A minibinder against the endonuclease YncB

The target is YncB, an endonuclease of the thermonuclease family from Pseudomonadota; the sequence used may be one domain of the protein.

Target sequence: MSLWRVILISAISTTALAEEPPVSCRVVGVHDGDTLTCLTADQRQIKVRLGEIDAPEIKQPWGDRSKQGLSNLCFGRQATLNVQDTDRYGRTVARVICDGRDANVEQLHAGLAWLYRQYLRDTALIAIEQESIKAKRGLWGDAQPIPPWEWRRGIRENGQPAQPPSPAAPITKPDAPLSTFTCSGKTRCGQMTSCAEARFYLEQCGVIRLDGDHDGTPCESICR

The site spans strand residues (R26, V28 to H31, T37, L39, Q43, Q45, K47, G76 and R77), helix residues K67, S71 and N72, and the loop residue F75. A 64-residue minibinder meets it mainly through two helices.

Starting design: QDFDEDSELTQRYIEVLFELAQEQAGDNLEEGLKVVIKYAKYQMNFTPEQVKKLARRVIERMLQ

Backbone model:
């Protein structure tokens, strides 16, 4: 047997060009419209990012409805993860099948997520988003919907920056000084000057990348 | 909000939280409550008021 044929029997390693084997788990948490937690039979938690789509942020218009849509599809159900990658935050990027329904497809079809073209692998998703836009489903019923990647950069209605809170709004805690931090576009732990700044960017600026394992503590090396 | 107390989704939240509490804390009510709070807050991204409502519903179920 030639060495190539031994490799071809293990070529089975032609499976190295294929996606990883599917992962089966129970959905035990939905964080937002493109992020969920899946629990394997051996009790390992998998933080899952739905691949190729981008859902409104939880504080963004349609954010709660997008989360509810994914929850209706997946929460408490068995899921199959067709793994595509692991992102720099340690999340499993996947196509997620909940009780036979492709959640990535369903979120697009319902107008609860945007196609994320930078990471597009399945070009059939283009037609699904286009149909949802034409039918004015979900967020496409809004006159000027803002994509999540622009919302994360502070862009709001008509391309204008987020308006500061009204002066009539209650000033926050009287015991603590107001934060001096602003959402200046920092995205990485190495750019942070302190744990307080990292928490500000996670909690106030929506830079969820700083909390790679989604335990609520950003940048563990400086926030222990 | 997203808590219609009679909705099918709300019943699923309660059921899953109850199951997780039993799986991870058994019959220990205090430890079960910690499990419920952990999942509702960090895995389901609920507000403190929503967590409180869910925890009460799960405890009621445990006592049935």
């Amino acid at each position: 047997m030639s060495l190539w044929r031994v490799i071809l029997i293990s070529a089975i390693s032609t499976t190295a060009l294929a996606e990883e084997p599917p992962v089966s788990c129970r959905v035990v948490g939905v964080h937002d419209g493109d992020t969920l937690t899946c629990l394997t039979a051996d009790q390992r938690q998998i933080k899952v990012r739905l691949g190729e789509i981008d859902a409104p942020e939880i504080k963004q218009p349609w954010g709660d409805r997008s989360k509810q849509g994914l929850s209706n599809l997946c929460f408490g159900r068995q899921a199959t993860l067709n793994v595509q990658d692991t992102d720099r935050y340690g999340r499993t990027v996947a196509r997620v099948i909940c009780d036979g329904r492709d959640a990535n497809v369903e979120q697009l079809h319902a107008g609860l997520a945007w196609l994320y073209r930078q990471y597009l692998r399945d070009t059939a998703l283009i037609a699904i988003e286009q149909e949802s836009i034409k039918a004015k489903r979900g967020l496409w019923g809004d006159a000027q919907p803002i994509p999540p990647w622009e919302w994360r950069r502070g862009i709001r209605e008509n391309g204008q920056p987020a308006q500061p809170p009204s002066p009539a709004a209650p000033i926050t805690k009287p015991d603590a000084p107001l934060s001096t931090f602003t959402c200046s576009g920092k995205t990485r732990c190495g750019q942070m000057t302190s744990c307080a700044e990292a928490r500000f960017y996670l909690e106030q600026c929506g830079v969820i990348r700083l909390d790679g394992d989604h335990d609520g503590t950003p940048c563990e090396s400086i926030c222990r | 909000q997203d808590f219609d107390e009679d909705s099918e989704l709300t019943q699923r939240y309660i059921e899953v939280l109850f199951e997780l509490a039993q799986e991870q804390a058994g019959d220990n009510l205090e430890e079960g409550l910690k499990v419920v709070i952990k999942y509702a807050k960090y895995q389901m991204n609920f507000t403190p008021e929503q967590v409180k409502k869910l925890a009460r519903r799960v405890i009621e179920r445990m006592l049935q």

Nothing here has been measured: every structure and every effect on binding is a prediction. Each candidate is made from, and compared with, the best design so far, called the parent. All changes are in the binder, and the target's residues are identified as such.

1. R12S+V16Q+Q43D+N45Q alters both helices and a loop. In the parent, R12 hydrogen-bonds to the target backbone at S71, N72 and F75, and V16 rests on that phenylalanine; Q43 bonds to target V30, T37 and Q45, and N45 to target H31 and K67. Predicted affinity falls sharply. No reliable pose emerges, so the loss cannot be assigned to any one change.

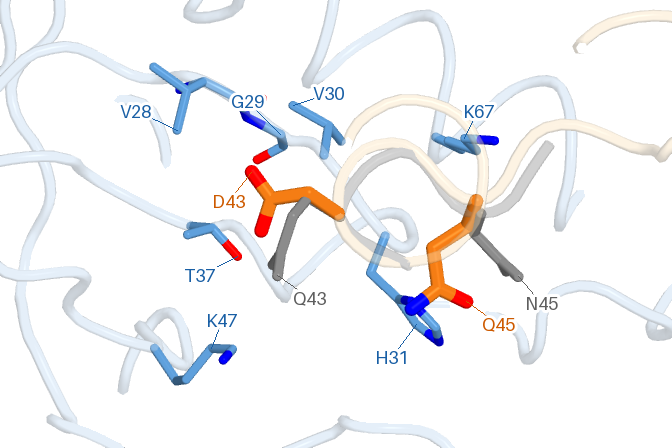
Q43D and N45Q overlaid on the parent's pose near target V30, H31, T37 and K67, with old side chains gray, new ones orange and target residues blue. These views use one predicted model apiece and draw its polar contacts as dashes; the description keeps to bonds found in a majority of the models.

2. M44Y+N45D acts where helix 2 ends. M44 lies against target F75, N45 against target H31, and both backbones bond to target K67. The pair is expected to hurt badly. Y44 still reaches F75 and adds target V28, but D45 makes no lasting contact, and binder Q43 loses its bonds to target V30 and T37. Ring bulk or the new charge may unsettle this corner.

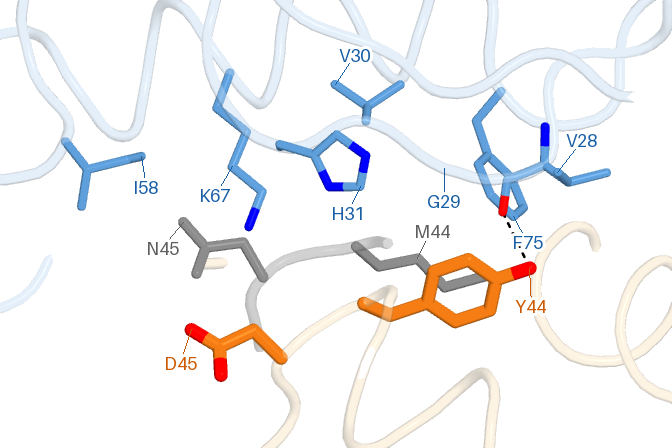
M44Y and N45D beside target V28, H31, K67 and F75.

3. M44N puts a short amide in place of the methionine touching target F75 and K67. The candidate is predicted to bind much worse. The pose shifts, N44 lies against target H31 instead, and binder Y13 and Y39 lose hydrogen bonds. Methionine's nonpolar reach probably helps seat this parent.

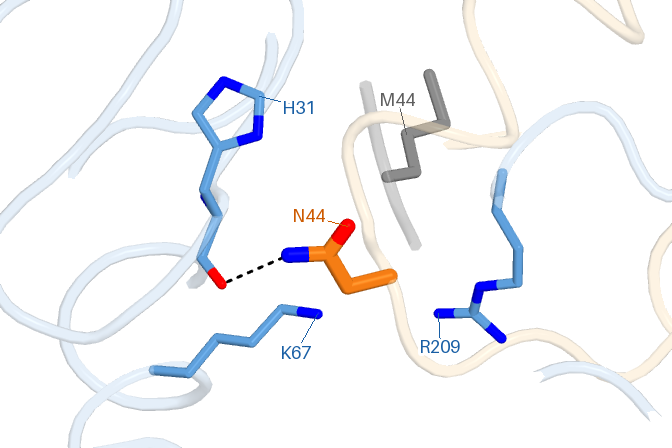
M44N near target H31 and K67, with the parent overlaid on the new pose.

4. Q43Y replaces the binder glutamine that bonds to target T37 and Q45 and pairs backbones with target V30. It is predicted to be tolerated, with affinity about level, and the parent stays. Tyrosine keeps the V30 and Q45 bonds and lies across T37 and Q45; that packing may offset the lost T37 bond.

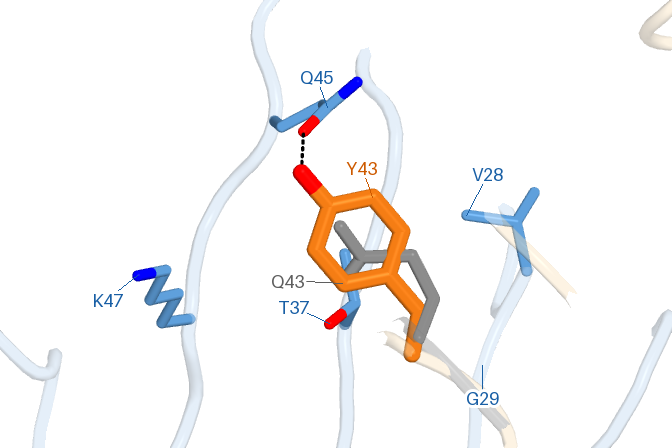
Q43Y with target T37, Q45 and K47.

5. L9M changes a helix 1 leucine that rests on target S71. Predicted affinity rises, and this candidate becomes the parent. M9 touches both S71 and target F75, plausibly because its longer, flexible chain reaches further. Binder Q24 also meets target Q43, although the bonds from binder Y13, Q43 and M44 to target S71, V30 and K67, respectively, disappear.

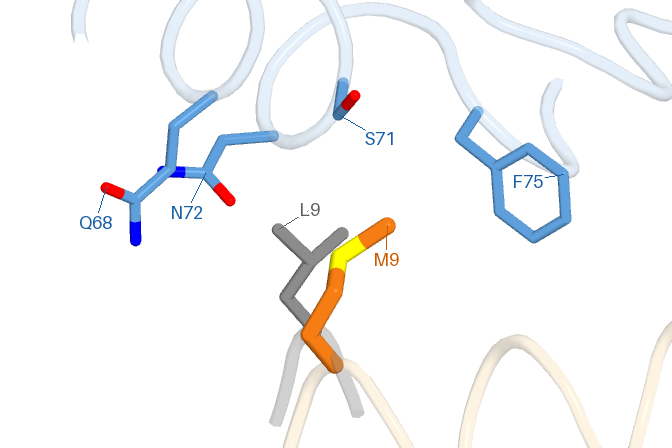
L9M beside target S71, N72 and F75.

6. In E19R+L20Y+Y42Q+M44A, the outgoing E19 forms a salt bridge with target R26, L20 covers target V28, Y42 grazes target H31, and M44 sits on target F75. The combination is predicted to be very damaging. The binder finds no dependable placement. An arginine facing R26 and lost packing at position 44 are both plausible, unseparated causes.

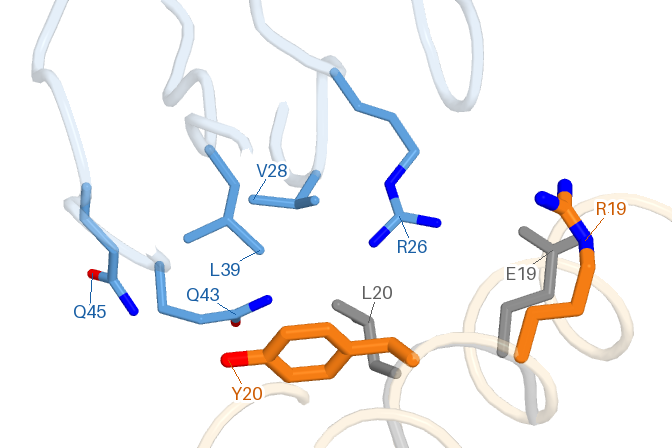
L20Y and E19R overlaid on the parent's pose near target R26, V28 and L39.

7. M44N is tried in the M9 parent, where M44 contacts only target F75. Predicted affinity falls steeply. N44 again turns to target H31, while binder M9 leaves F75 and binder Y39 and Q43 lose bonds to target Q45 and T37. Removing the methionine seems to loosen the surrounding contacts too.

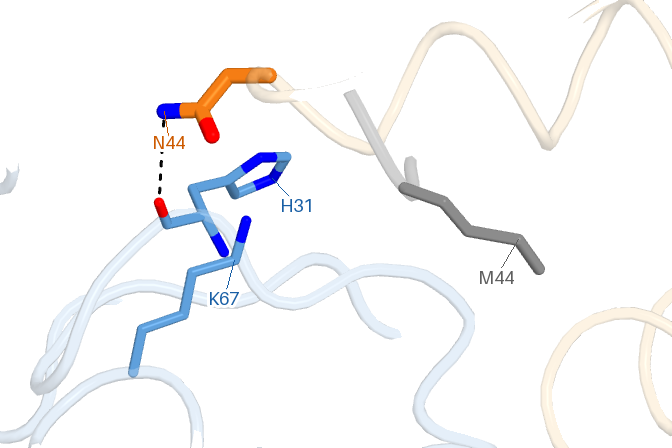
M44N near target H31 and K67, with the parent superposed on the new pose.

8. R12K+Y13F+Y39S+Q43G involves both helices. R12 and Y13 lie on target F75, with R12 also bonding to the nearby backbone; Y39 covers target V28, and both Y39 and Q43 bond to target Q45. This candidate is predicted to bind far worse, and its pose is uncertain. Lysine lacks arginine's broad hydrogen-bonding head, while serine and glycine strip away surface; either could matter.

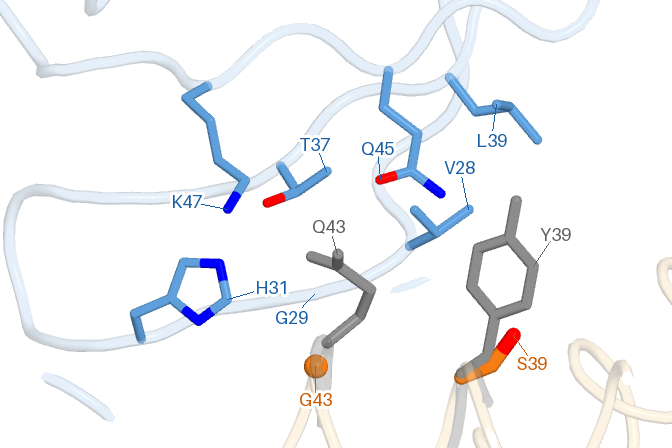
Q43G and Y39S overlaid on the parent's pose near target V28, T37 and Q45.

9. R12L+Q24A+Y39F+Q43L removes polar groups: R12 bonds to the target backbone around F75, Q24 to target Q43, Y39 to target Q45, and binder Q43 to target T37 and Q45. The set is expected to hurt greatly. No trustworthy complex is modelled. None of the new side chains can hydrogen-bond, and the cumulative loss may be too much.

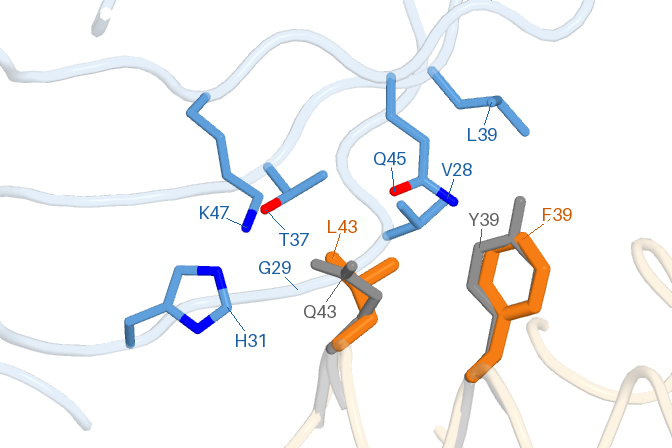
Q43L and Y39F overlaid on the parent's pose beside target V28, T37 and Q45.

10. R12W+Y13T+E19W+L20M reworks helix 1, where R12 and Y13 meet target F75, E19 pairs with target R26 and L20 touches target V28. A large fall in predicted affinity follows. There is no settled pose to inspect, but tryptophans can reproduce neither the arginine's spread of backbone bonds nor the salt bridge.

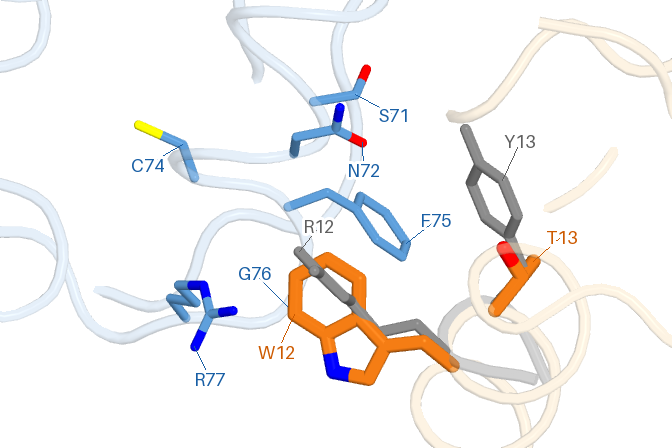
R12W and Y13T overlaid on the parent's pose near target S71, N72, F75 and R77.

11. Q43Y returns in the M9 parent, whose glutamine bonds to target T37 and Q45. Here the change is predicted to be damaging. The ring lies on both residues but bonds to neither. In candidate 4 it kept bonds to target Q45 and V30, which may explain the difference.

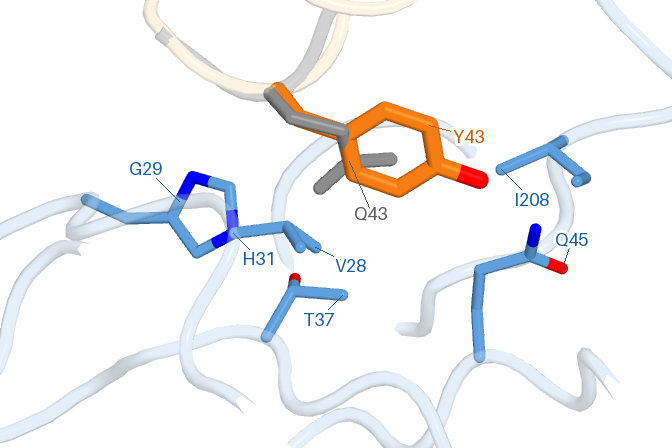
Q43Y near target T37 and Q45, with the parent overlaid on the new pose.

12. L17F+Q43L combines a helix 1 position that has no stable target contact with the glutamine bonded to target T37 and Q45. The pair is expected to help and is carried forward. F17 joins the cluster on target F75, while L43 rests on target T37 and regains the backbone bond to target V30. Binder Y13 bonds to target S71 again, though binder Q24 leaves target Q43. Better nonpolar coverage is a likely reason, but neither change is tested alone.

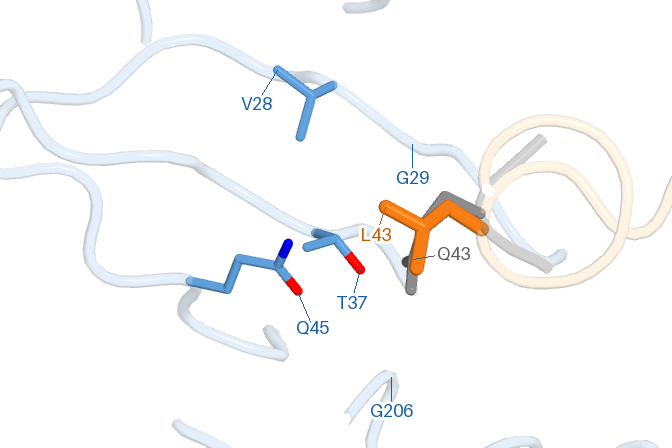
Q43L near target V28, T37 and Q45, with the parent overlaid on the new pose.

13. M44N is now made where M44 packs against target G29, V30 and F75 and its backbone bonds to target K67. The candidate is predicted to bind much worse. The binder shifts, N44 bonds to the backbone of target H31, and L43 loses its pairing with target V30. With these neighbours, asparagine apparently cannot hold methionine's place.

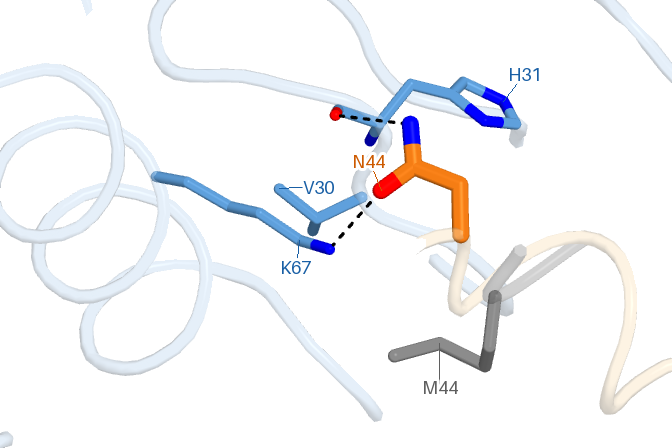
M44N beside target V30, H31 and K67, with the parent overlaid on the new pose.

14. F17L+L20F swaps the side chains resting on target F75 and V28, respectively. Predicted affinity falls a long way, and no convincing pose remains. Earlier parents docked with L17, so suspicion falls on a ring crowding V28, although L20F is not isolated.

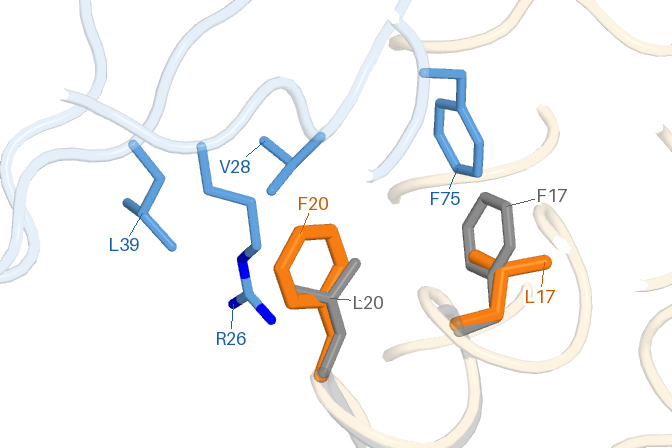
L20F and F17L overlaid on the parent's pose near target V28, L39 and F75.

15. K38Y+L43E+M44N+N45G remodels the end of helix 2. K38 has no persistent contact, L43 meets target V30 and T37, M44 touches target G29, V30, K67 and F75, and N45 touches target H31 and K67. The combination is predicted to be advantageous and is kept. Y38 bonds to target Q45. E43 retains the V30 pairing, bonds to H31 and T37, and forms a salt bridge with target K47. N44 now bonds to the target backbone at V28 and V30 while staying against F75, and G45 only brushes K67. Glycine's flexibility or the glutamate's anchoring may let asparagine settle here, but their contributions cannot be separated.

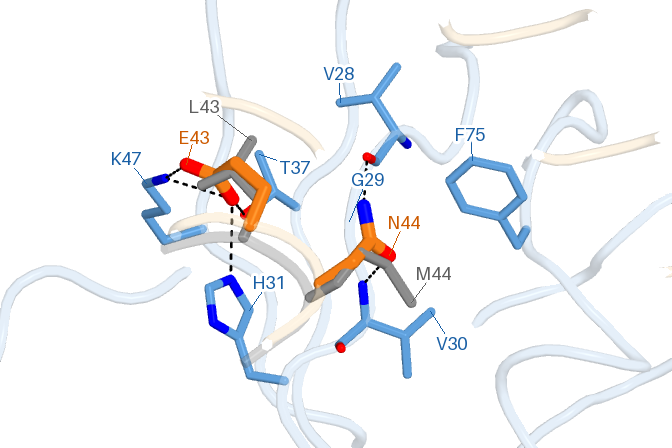
L43E and M44N among target V28, V30, H31, T37, K47 and F75.

Candidate 15 is the best design overall and is predicted to bind far better than the start, with a confidently modelled interface. It carries L9M+L17F+K38Y+Q43E+M44N+N45G.

Final design: QDFDEDSEMTQRYIEVFFELAQEQAGDNLEEGLKVVIYYAKYENGFTPEQVKKLARRVIERMLQ

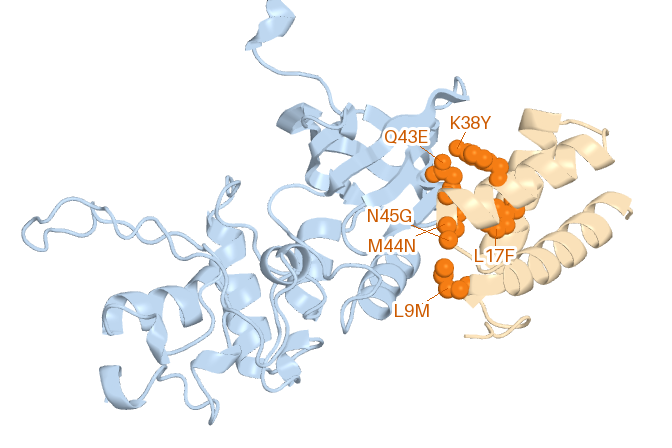
The final complex, with the target pale blue, the binder pale orange and side chains that differ from the start as orange spheres.

The predictions favor a binder that surrounds target F75 with nonpolar surface, here from Y13, V16 and F17, with a flexible M9 alongside on target S71 and N72. They favor keeping R12 for its backbone bonds, despite nearby target R77; every candidate replacing it loses its pose, though always with other changes present. The same caveat applies to keeping E19, which pairs with target R26 as E23 does, and L20 and Y39, which cover target V28.

Along the target's strands, the predictions favor well-placed polar groups: tyrosines at binder 38 and 39 for target Q45, and a glutamate at 43 for target H31, T37 and K47. Position 43 accepts several side chains, depending on context. Position 44 is best left as methionine unless its neighbours change too, since asparagine is favored only alongside Y38, E43 and G45. The things to avoid are M44N alone and, more tentatively, a positive charge facing target R26, a large ring at binder 20, and removing several hydrogen-bonding side chains at once.